Scientist: The target is a DUF3168 domain-containing protein from Betaproteobacteria.

Target sequence: MSIETELFAALRGLVSDRVFPDVAPENTSRPYITYQQTGGDAVNFVESTIPSKKNARMQINVWADTRLQATAMGGAVEDVLRTLIALQPTVLGAAIATYDDETKLRGTLQYFSLWI

Starting minibinder sequence: DNPPYKVTRRQIRKLERRIARRDKKFNRLFRDYVANGGSPDSPSAQQLAQANNQIIRDKRRLRRLKARFAAQ

Co-folded model of the target and the binder:
């Protein structure tokens, strides 16, 4: 099961399936969520075994028409990801408010460590 | 005399390399942001958000270039 499949399944209900890798299609209805993997720690065991899970550092953006909508949806995303116990979620900082002057949308930016 | 401009693999790879360089800078800003307590209201959080938006704009352009290349 890929991290992308897990994120879509977990987050789709918040935004009527508007969950996309990297960037959303043009003219996507608001709000929507984008995600990307920005890294992941390589795990090397001293023993010759292959680790059963790999670390993924995921960046999640919410995009909405207003700051209040973006903040609320950002909180909902964080709450949902914390419930994904099998992915061993760690929140790597509070949501950062951001603004995209190309789309005029208000957003949040937040990072999570997940294991898959 | 306005011939259709074709998107080349070179143009796509050039943009991909720029995104990769900006990703590396972003990761350094992220490490500093976390090391400084991860405050969302700090100047370092603002720098991170601005760098992120620059990468998002580049990725949006990359998507459009790839779509044009595939349609040629």
């Amino acid at each position: 099961m890929s991290i992308e499949t897990e994120l879509f399944a977990a987050l789709r209900g918040l935004v009527s399936d508007r969950v996309f890798p990297d960037v959303a299609p043009e003219n996507t209805s608001r709000p929507y969520i984008t995600y990307q993997q920005t890294g992941g720690d390589a795990v090397n065991f001293v023993e010759s075994t292959i680790p059963s899970k790999k670390n993924a550092r995921m960046q999640i953006n919410v995009w909405a028409d207003t700051r209040l909508q973006a903040t609320a949806m950002g909180g909902a995303v964080e709450d949902v990801l914390r419930t994904l116990i099998a992915l061993q979620p760690t929140v790597l900082g509070a949501a950062i408010a951001t603004y995209d002057d190309e789309t005029k949308l208000r957003g949040t930016l937040q990072y999570f460590s997940l294991w898959i | 005399d306005n011939p259709p401009y074709k998107v080349t693999r070179r143009q796509i790879r050039k943009l991909e390399r720029r995104i990769a360089r900006r990703d590396k800078k972003f990761n350094r800003l992220f490490r500093d942001y976390v090391a400084n307590g991860g405050s969302p209201d700090s100047p370092s959080a603002q720098q991170l958000a601005q760098a992120n938006n620059q990468i998002i704009r580049d990725k949006r352009r990359l998507r459009r270039l790839k779509a044009r290349f595939a349609a040629q």

Every structure and binding outcome here comes from computation rather than experiment.

Would you expect changing the binder's F to I at position 26, Y to V at 33 and K to N at 59 to loosen its hold?

Colleague: Yes, the predicted hold loosens greatly. In the starting binder, F26 and Y33 on the first helix rest against target Y111 and I96, while K59 on the second pairs with target D22 and hydrogen-bonds to Q36. The mutant has no reliable placement, perhaps partly because smaller side chains cover less of the target's strands. The start remains the working design.

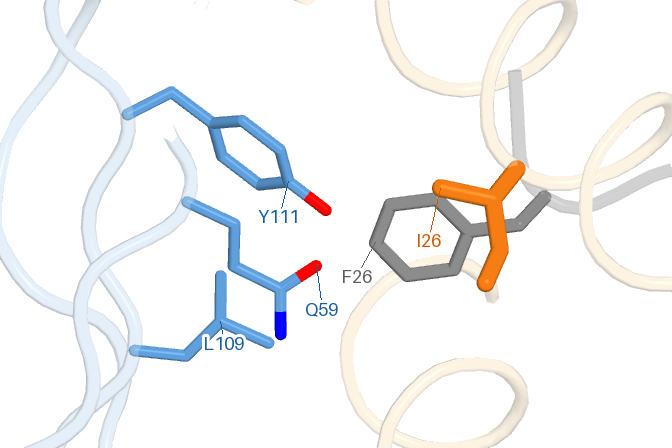
F to I at position 26, with the old side chain gray, the new one orange, and target Q59, L109 and Y111 blue. Dashes in these pictures mark polar contacts in a single prediction; the text goes by what most predictions agree on, which may be fewer bonds.

Scientist: Compared with the working design, does binding improve with P to G at position 40, I to F at 56 and K to Q at 66?

Colleague: No, predicted binding declines. The binder's loop residue P40 lies against target A94 and I96, its I56 grazes target V23, N61, W63 and D100, and its K66 makes no lasting contact. Phenylalanine may crowd the space at 56, but the mutant's placement is too uncertain to tell.

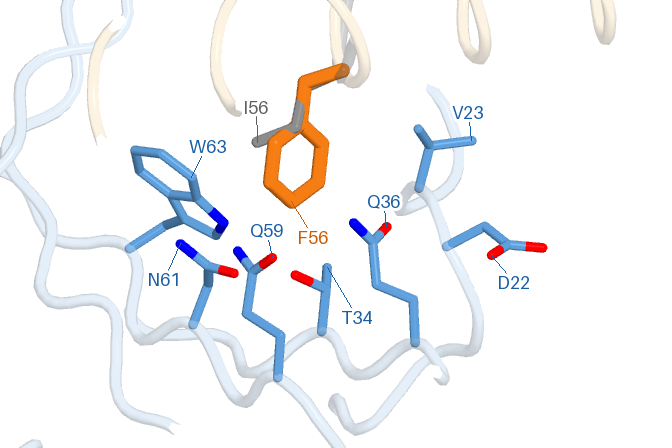
I to F at position 56, near target V23, N61 and W63.

Scientist: Tell me plainly whether K to E at position 59 with R to K at 60 helps or harms binding.

Colleague: It harms predicted binding severely. Binder K59 forms a salt bridge with target D22, as R60 does with target D100 and E102. No dependable bound arrangement emerges. Glutamate could repel D22, and lysine keeps arginine's charge without its broad hydrogen-bonding tip.

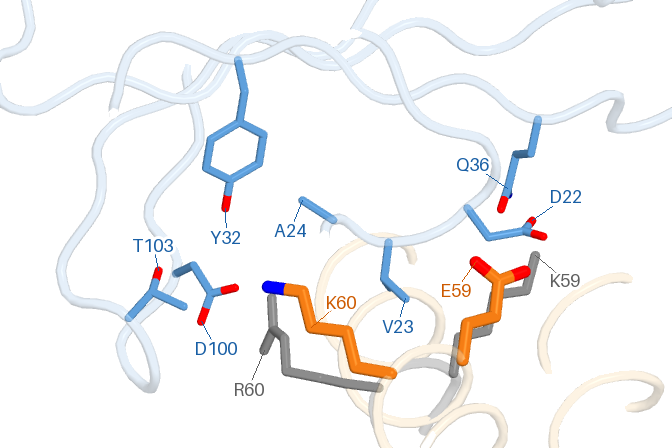
K to E at position 59 and R to K at 60, overlaid on the working design's pose near target D22, V23 and D100.

Scientist: What is the impact of A to F at position 45, N to Q at 52 and I to F at 56?

Colleague: Computed binding strength drops sharply, leaving the new contacts unclear. On the binder's second helix, A45 sits against target I96, and N52 hydrogen-bonds to target Q59 and N61. Every replacement is larger, so I suspect the helix no longer fits against the strands.

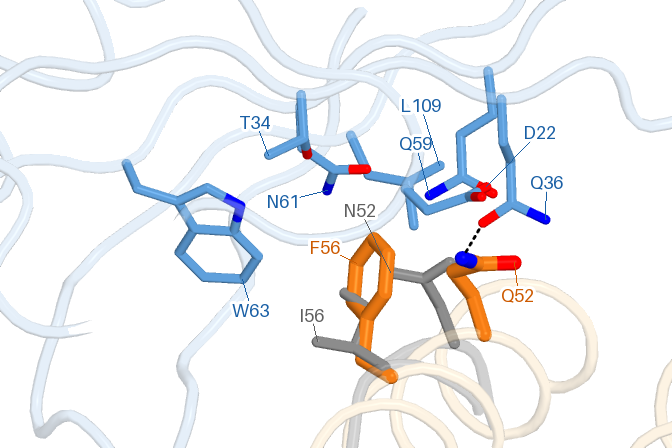
N to Q at position 52 and I to F at 56, beside target Q59, N61 and W63.

Scientist: Would a mutant with Y to L at position 33, V to W at 34 and K to H at 59 bind less well?

Colleague: Yes, far less well in the prediction, with no settled placement. The binder gives up the ring that meets target I96, and a mostly neutral histidine replaces the charge facing target D22. Binder V34 has no regular partner, and tryptophan's effect there cannot be separated out.

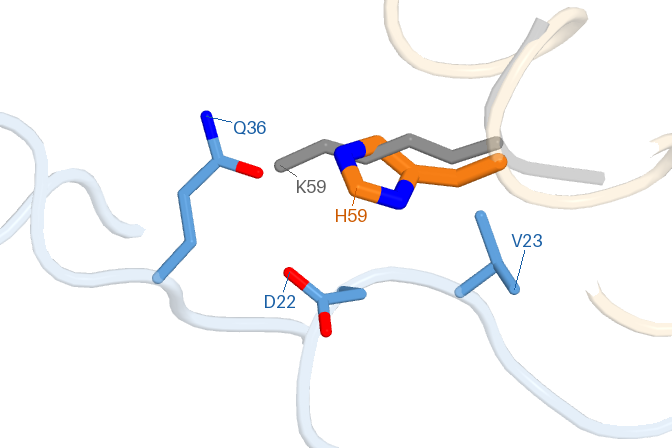
K to H at position 59, overlaid on the working design's pose near target D22, V23 and Q36.

Scientist: Gain, loss or no change from P to L at position 40, N to W at 53 and K to N at 59?

Colleague: A large predicted loss. Binder N53 hydrogen-bonds to target T98 and the backbone of Y99, which bulky tryptophan is unlikely to reproduce. The residues facing target A94, I96 and D22 change too, and without a trustworthy structure the blame stays shared.

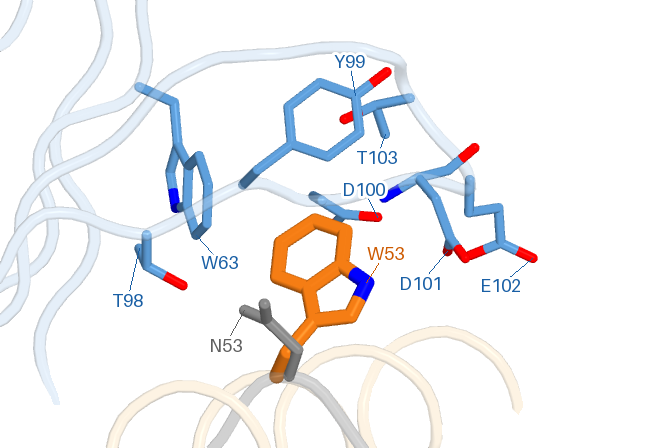
N to W at position 53, overlaid on the working design's pose near target T98, Y99 and D100.

Scientist: Would you expect N to L at position 27 and R to T at 63 to loosen the hold?

Colleague: Yes, the modelled hold loosens. Binder position 27 trades a hydrogen bond to target R57 for contact with target G40. Binder R63 reaches the backbone of target V23 and A24, whereas T63 has no lasting partner. Binder L48 newly meets target I96, but added packing apparently cannot repay the lost polar contacts.

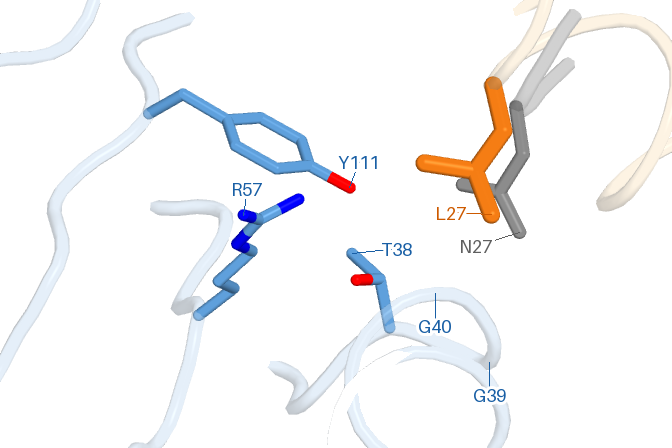
N to L at position 27, beside target G40 and R57.

Scientist: Does binding improve with I to A at position 56, R to K at 57 and R to Y at 63?

Colleague: No, it is predicted to decline. Binder K57 preserves the salt bridge to target D101, but A56 only brushes target D100, and Y63 loses arginine's grip on the target backbone. That loss is a plausible cause, although binder N53 also lets go of target T98.

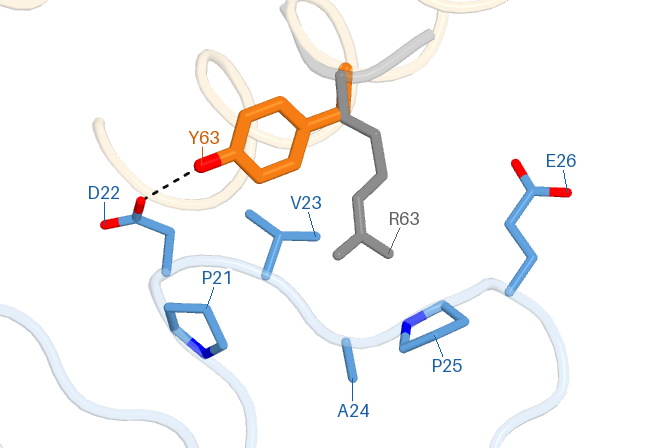
R to Y at position 63, near target V23, A24 and E26.

Scientist: Does N to T at position 53 with K to Y at 59 help or harm?

Colleague: It harms computed binding. Binder Y59 keeps the hydrogen bond to target Q36 and leans on V23, but has no charge for D22. Binder T53 merely skims target Y99 and D100, suggesting that threonine is too short for asparagine's hydrogen bonds.

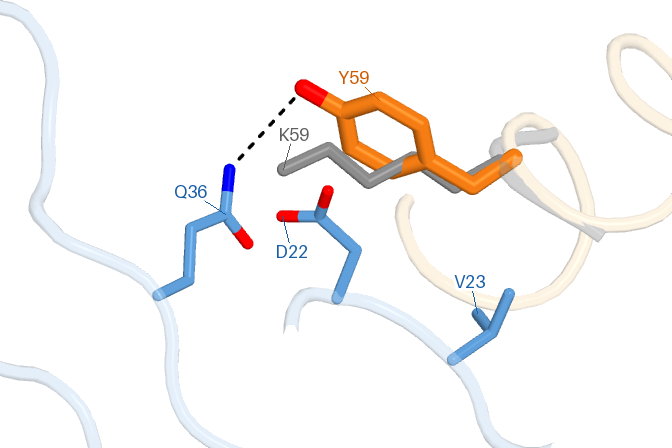
K to Y at position 59, with target D22, V23 and Q36.

Scientist: Identify the impact of Y to I at position 33 and I to Y at 56.

Colleague: Expected binding strength falls steeply, and the mutant cannot be placed with confidence. One change removes the ring lying on target I96, while the other adds a ring where isoleucine lightly touches target V23 and W63. Crowding at 56 would fit the phenylalanine mutants too, though none isolates it.

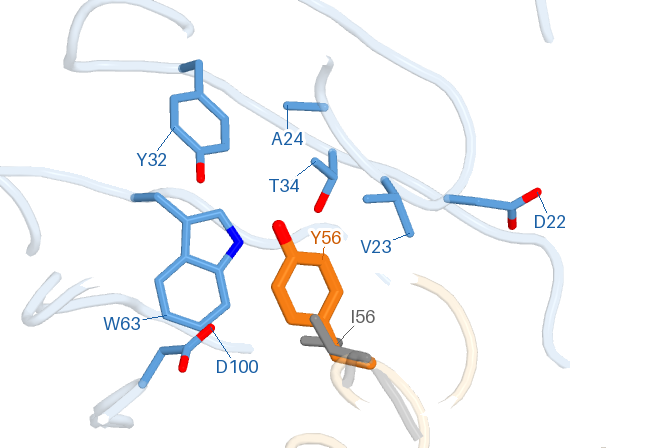
I to Y at position 56, among target V23, W63 and D100.

Scientist: Would A to K at position 45, N to L at 52 and R to L at 63 make it bind less well?

Colleague: Yes, much less well, as modelled. A long, charged residue replaces the alanine against hydrophobic target I96, and leucine side chains cannot hydrogen-bond to target Q59, N61 or the backbone around A24. The complex is too uncertain to show which matters most.

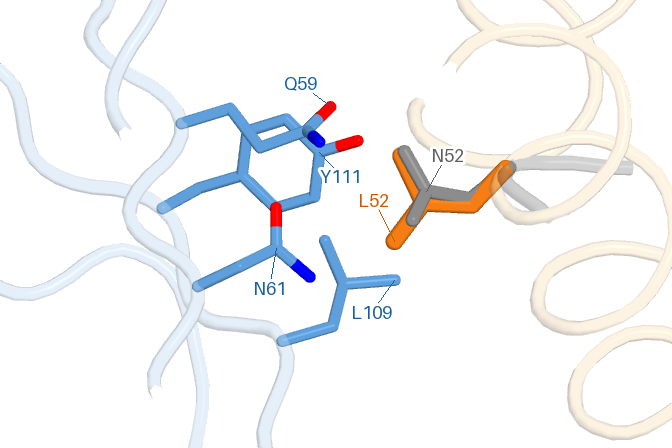
N to L at position 52, overlaid on the working design's pose near target Q59, N61 and L109.

Scientist: Gain, loss or no change from N to S at position 52 and K to G at 59?

Colleague: Essentially no predicted change, so the working design stays. Binder S52 keeps a hydrogen bond to target Q59 but gives up N61 and L109, and G59 loses lysine's contacts altogether. The salt bridge to target D22 thus looks dispensable, at least alongside serine, which cautions against blaming earlier losses on its removal.

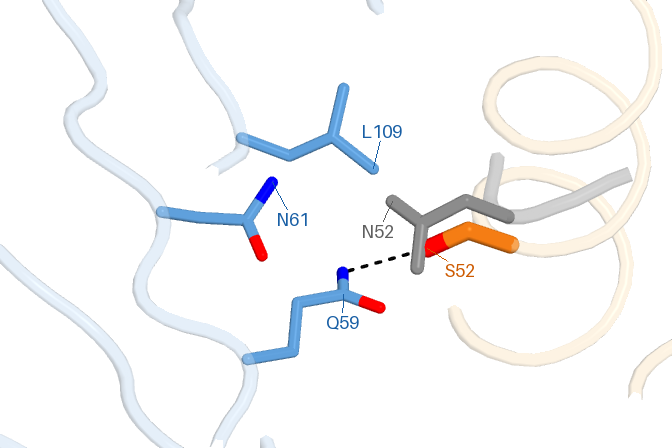
N to S at position 52, facing target Q59, N61 and L109.

Scientist: Would you expect a looser hold from N to V at position 52, N to Y at 53 and R to W at 63?

Colleague: Yes, the predicted hold is far looser, with no clear docking position. The original side chains hydrogen-bond to target Q59, N61 and T98 and to stretches of target backbone. Large rings at binder 53 and 63 may suit those polar sites poorly, and valine's own effect is hidden among the changes.

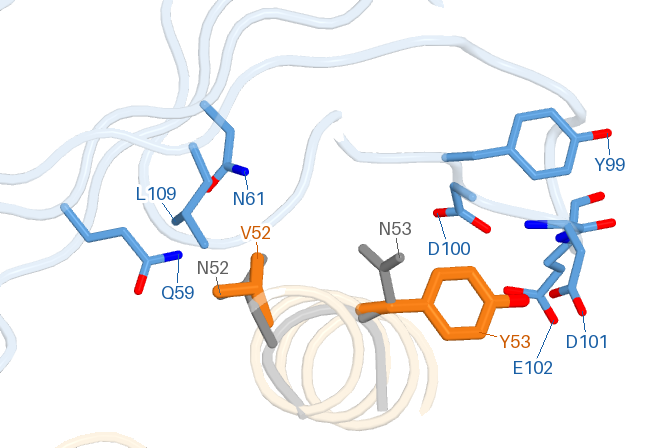
N to V at position 52 and N to Y at 53, overlaid on the working design's pose near target Q59, Y99 and L109.

Scientist: Against the working design, does binding improve with P to I at position 40, I to K at 56 and R to Y at 63?

Colleague: No, computed binding declines greatly. The binder loses the proline beside target A94 and I96, takes on a charge near target V23 and W63, and again lacks its R63. No credible complex is available to distinguish these effects.

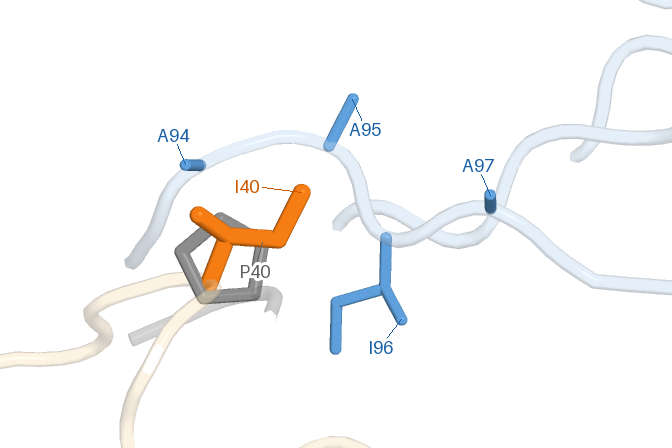
P to I at position 40, beside target A94, A95 and I96.

Scientist: Tell me whether P to N at position 4, F to R at 26 and N to D at 27 help or harm.

Colleague: They help predicted binding greatly, and this mutant becomes the working design. Binder D27 turns a hydrogen bond with target R57 into a salt bridge. Binder R26 exchanges phenylalanine's packing against target Y111 for hydrogen bonds to target Q36 and Q59. Position 4 has no stable contact either way, so the gain probably comes from 26, 27 or both.

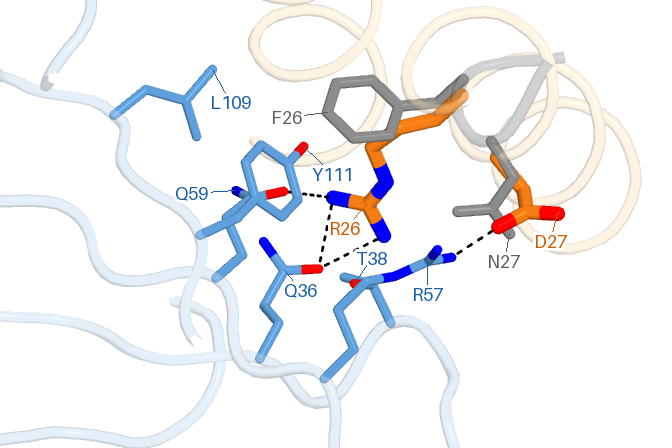
F to R at position 26 and N to D at 27, with target Q36, R57, Q59 and Y111.

Scientist: What is the impact of P to G at position 40 and N to V at 52?

Colleague: Predicted binding strength increases, and both changes join the working design. Binder V52 nestles against target Q59 and L109, giving up asparagine's hydrogen bond, while G40 only grazes target A94 through I96. Binder R26 shifts from target Q36 and Q59 to lie on T38 and hydrogen-bond to Y111, and binder Y33 picks up target G93. Snugger packing or a freer loop could be responsible. Each change appeared earlier in a losing mutant, so its companions seem to matter.

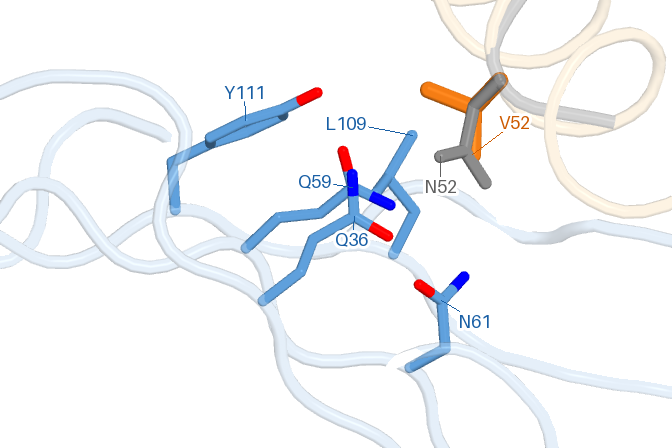
N to V at position 52, near target Q59, N61 and L109.

Scientist: Would the mutant with K to Q at position 14, S to G at 42 and I to N at 56 bind less well?

Colleague: No, it is expected to bind about as well, and the changes are not kept. Binder positions 14 and 42 make no consistent contact before or after. Binder N56 replaces glancing contacts with a hydrogen bond to target Q36, and binder R64 gains a salt bridge to target E26. The contacts don't explain why no benefit follows.

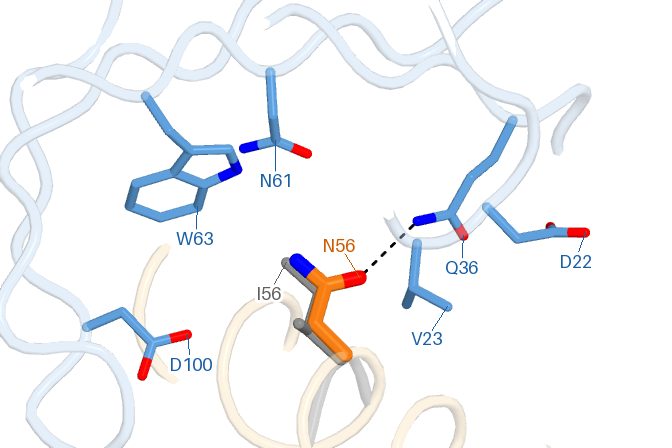
I to N at position 56, with target Q36, N61 and W63.

Scientist: Which design is best overall?

Colleague: The one combining P to N at position 4, F to R at 26, N to D at 27, P to G at 40 and N to V at 52. It is predicted to bind far better than the start, with a confidently modelled interface.

Final sequence: DNPNYKVTRRQIRKLERRIARRDKKRDRLFRDYVANGGSGDSPSAQQLAQAVNQIIRDKRRLRRLKARFAAQ

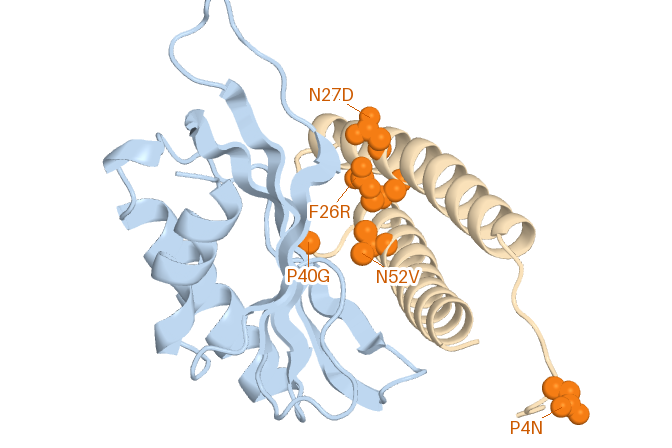
The whole final complex, with the target pale blue, the binder pale orange and side chains that differ from the start as orange spheres.

Scientist: What does this target want from a binder?

Colleague: On the binder's first helix, the predictions favor aspartate at 27 facing target R57, together with arginine at 26 reaching target T38 and Y111. Aromatic F30 covers target R57, L92 and Y111, and Y33 covers target G93 and I96.

On the second helix, they favor compact hydrophobic residues against the strands: A45 on target I96, L48 on target Y111 and V52 on target Q59 and L109, with glycine at 40 in the preceding loop. Farther along, the preference turns polar and positive. Binder N53 and R63 hydrogen-bond to the target backbone at Y99 and A24, and binder R57 and R60 meet the target's acidic stretch from D100 to E102. Binder K59 pairs with target D22 but appears replaceable.

The predictions argue against aromatic bulk at 56, large residues at 45, and replacing Y33, N53 or R63. Those warnings are inferences, since every such change comes bundled with others.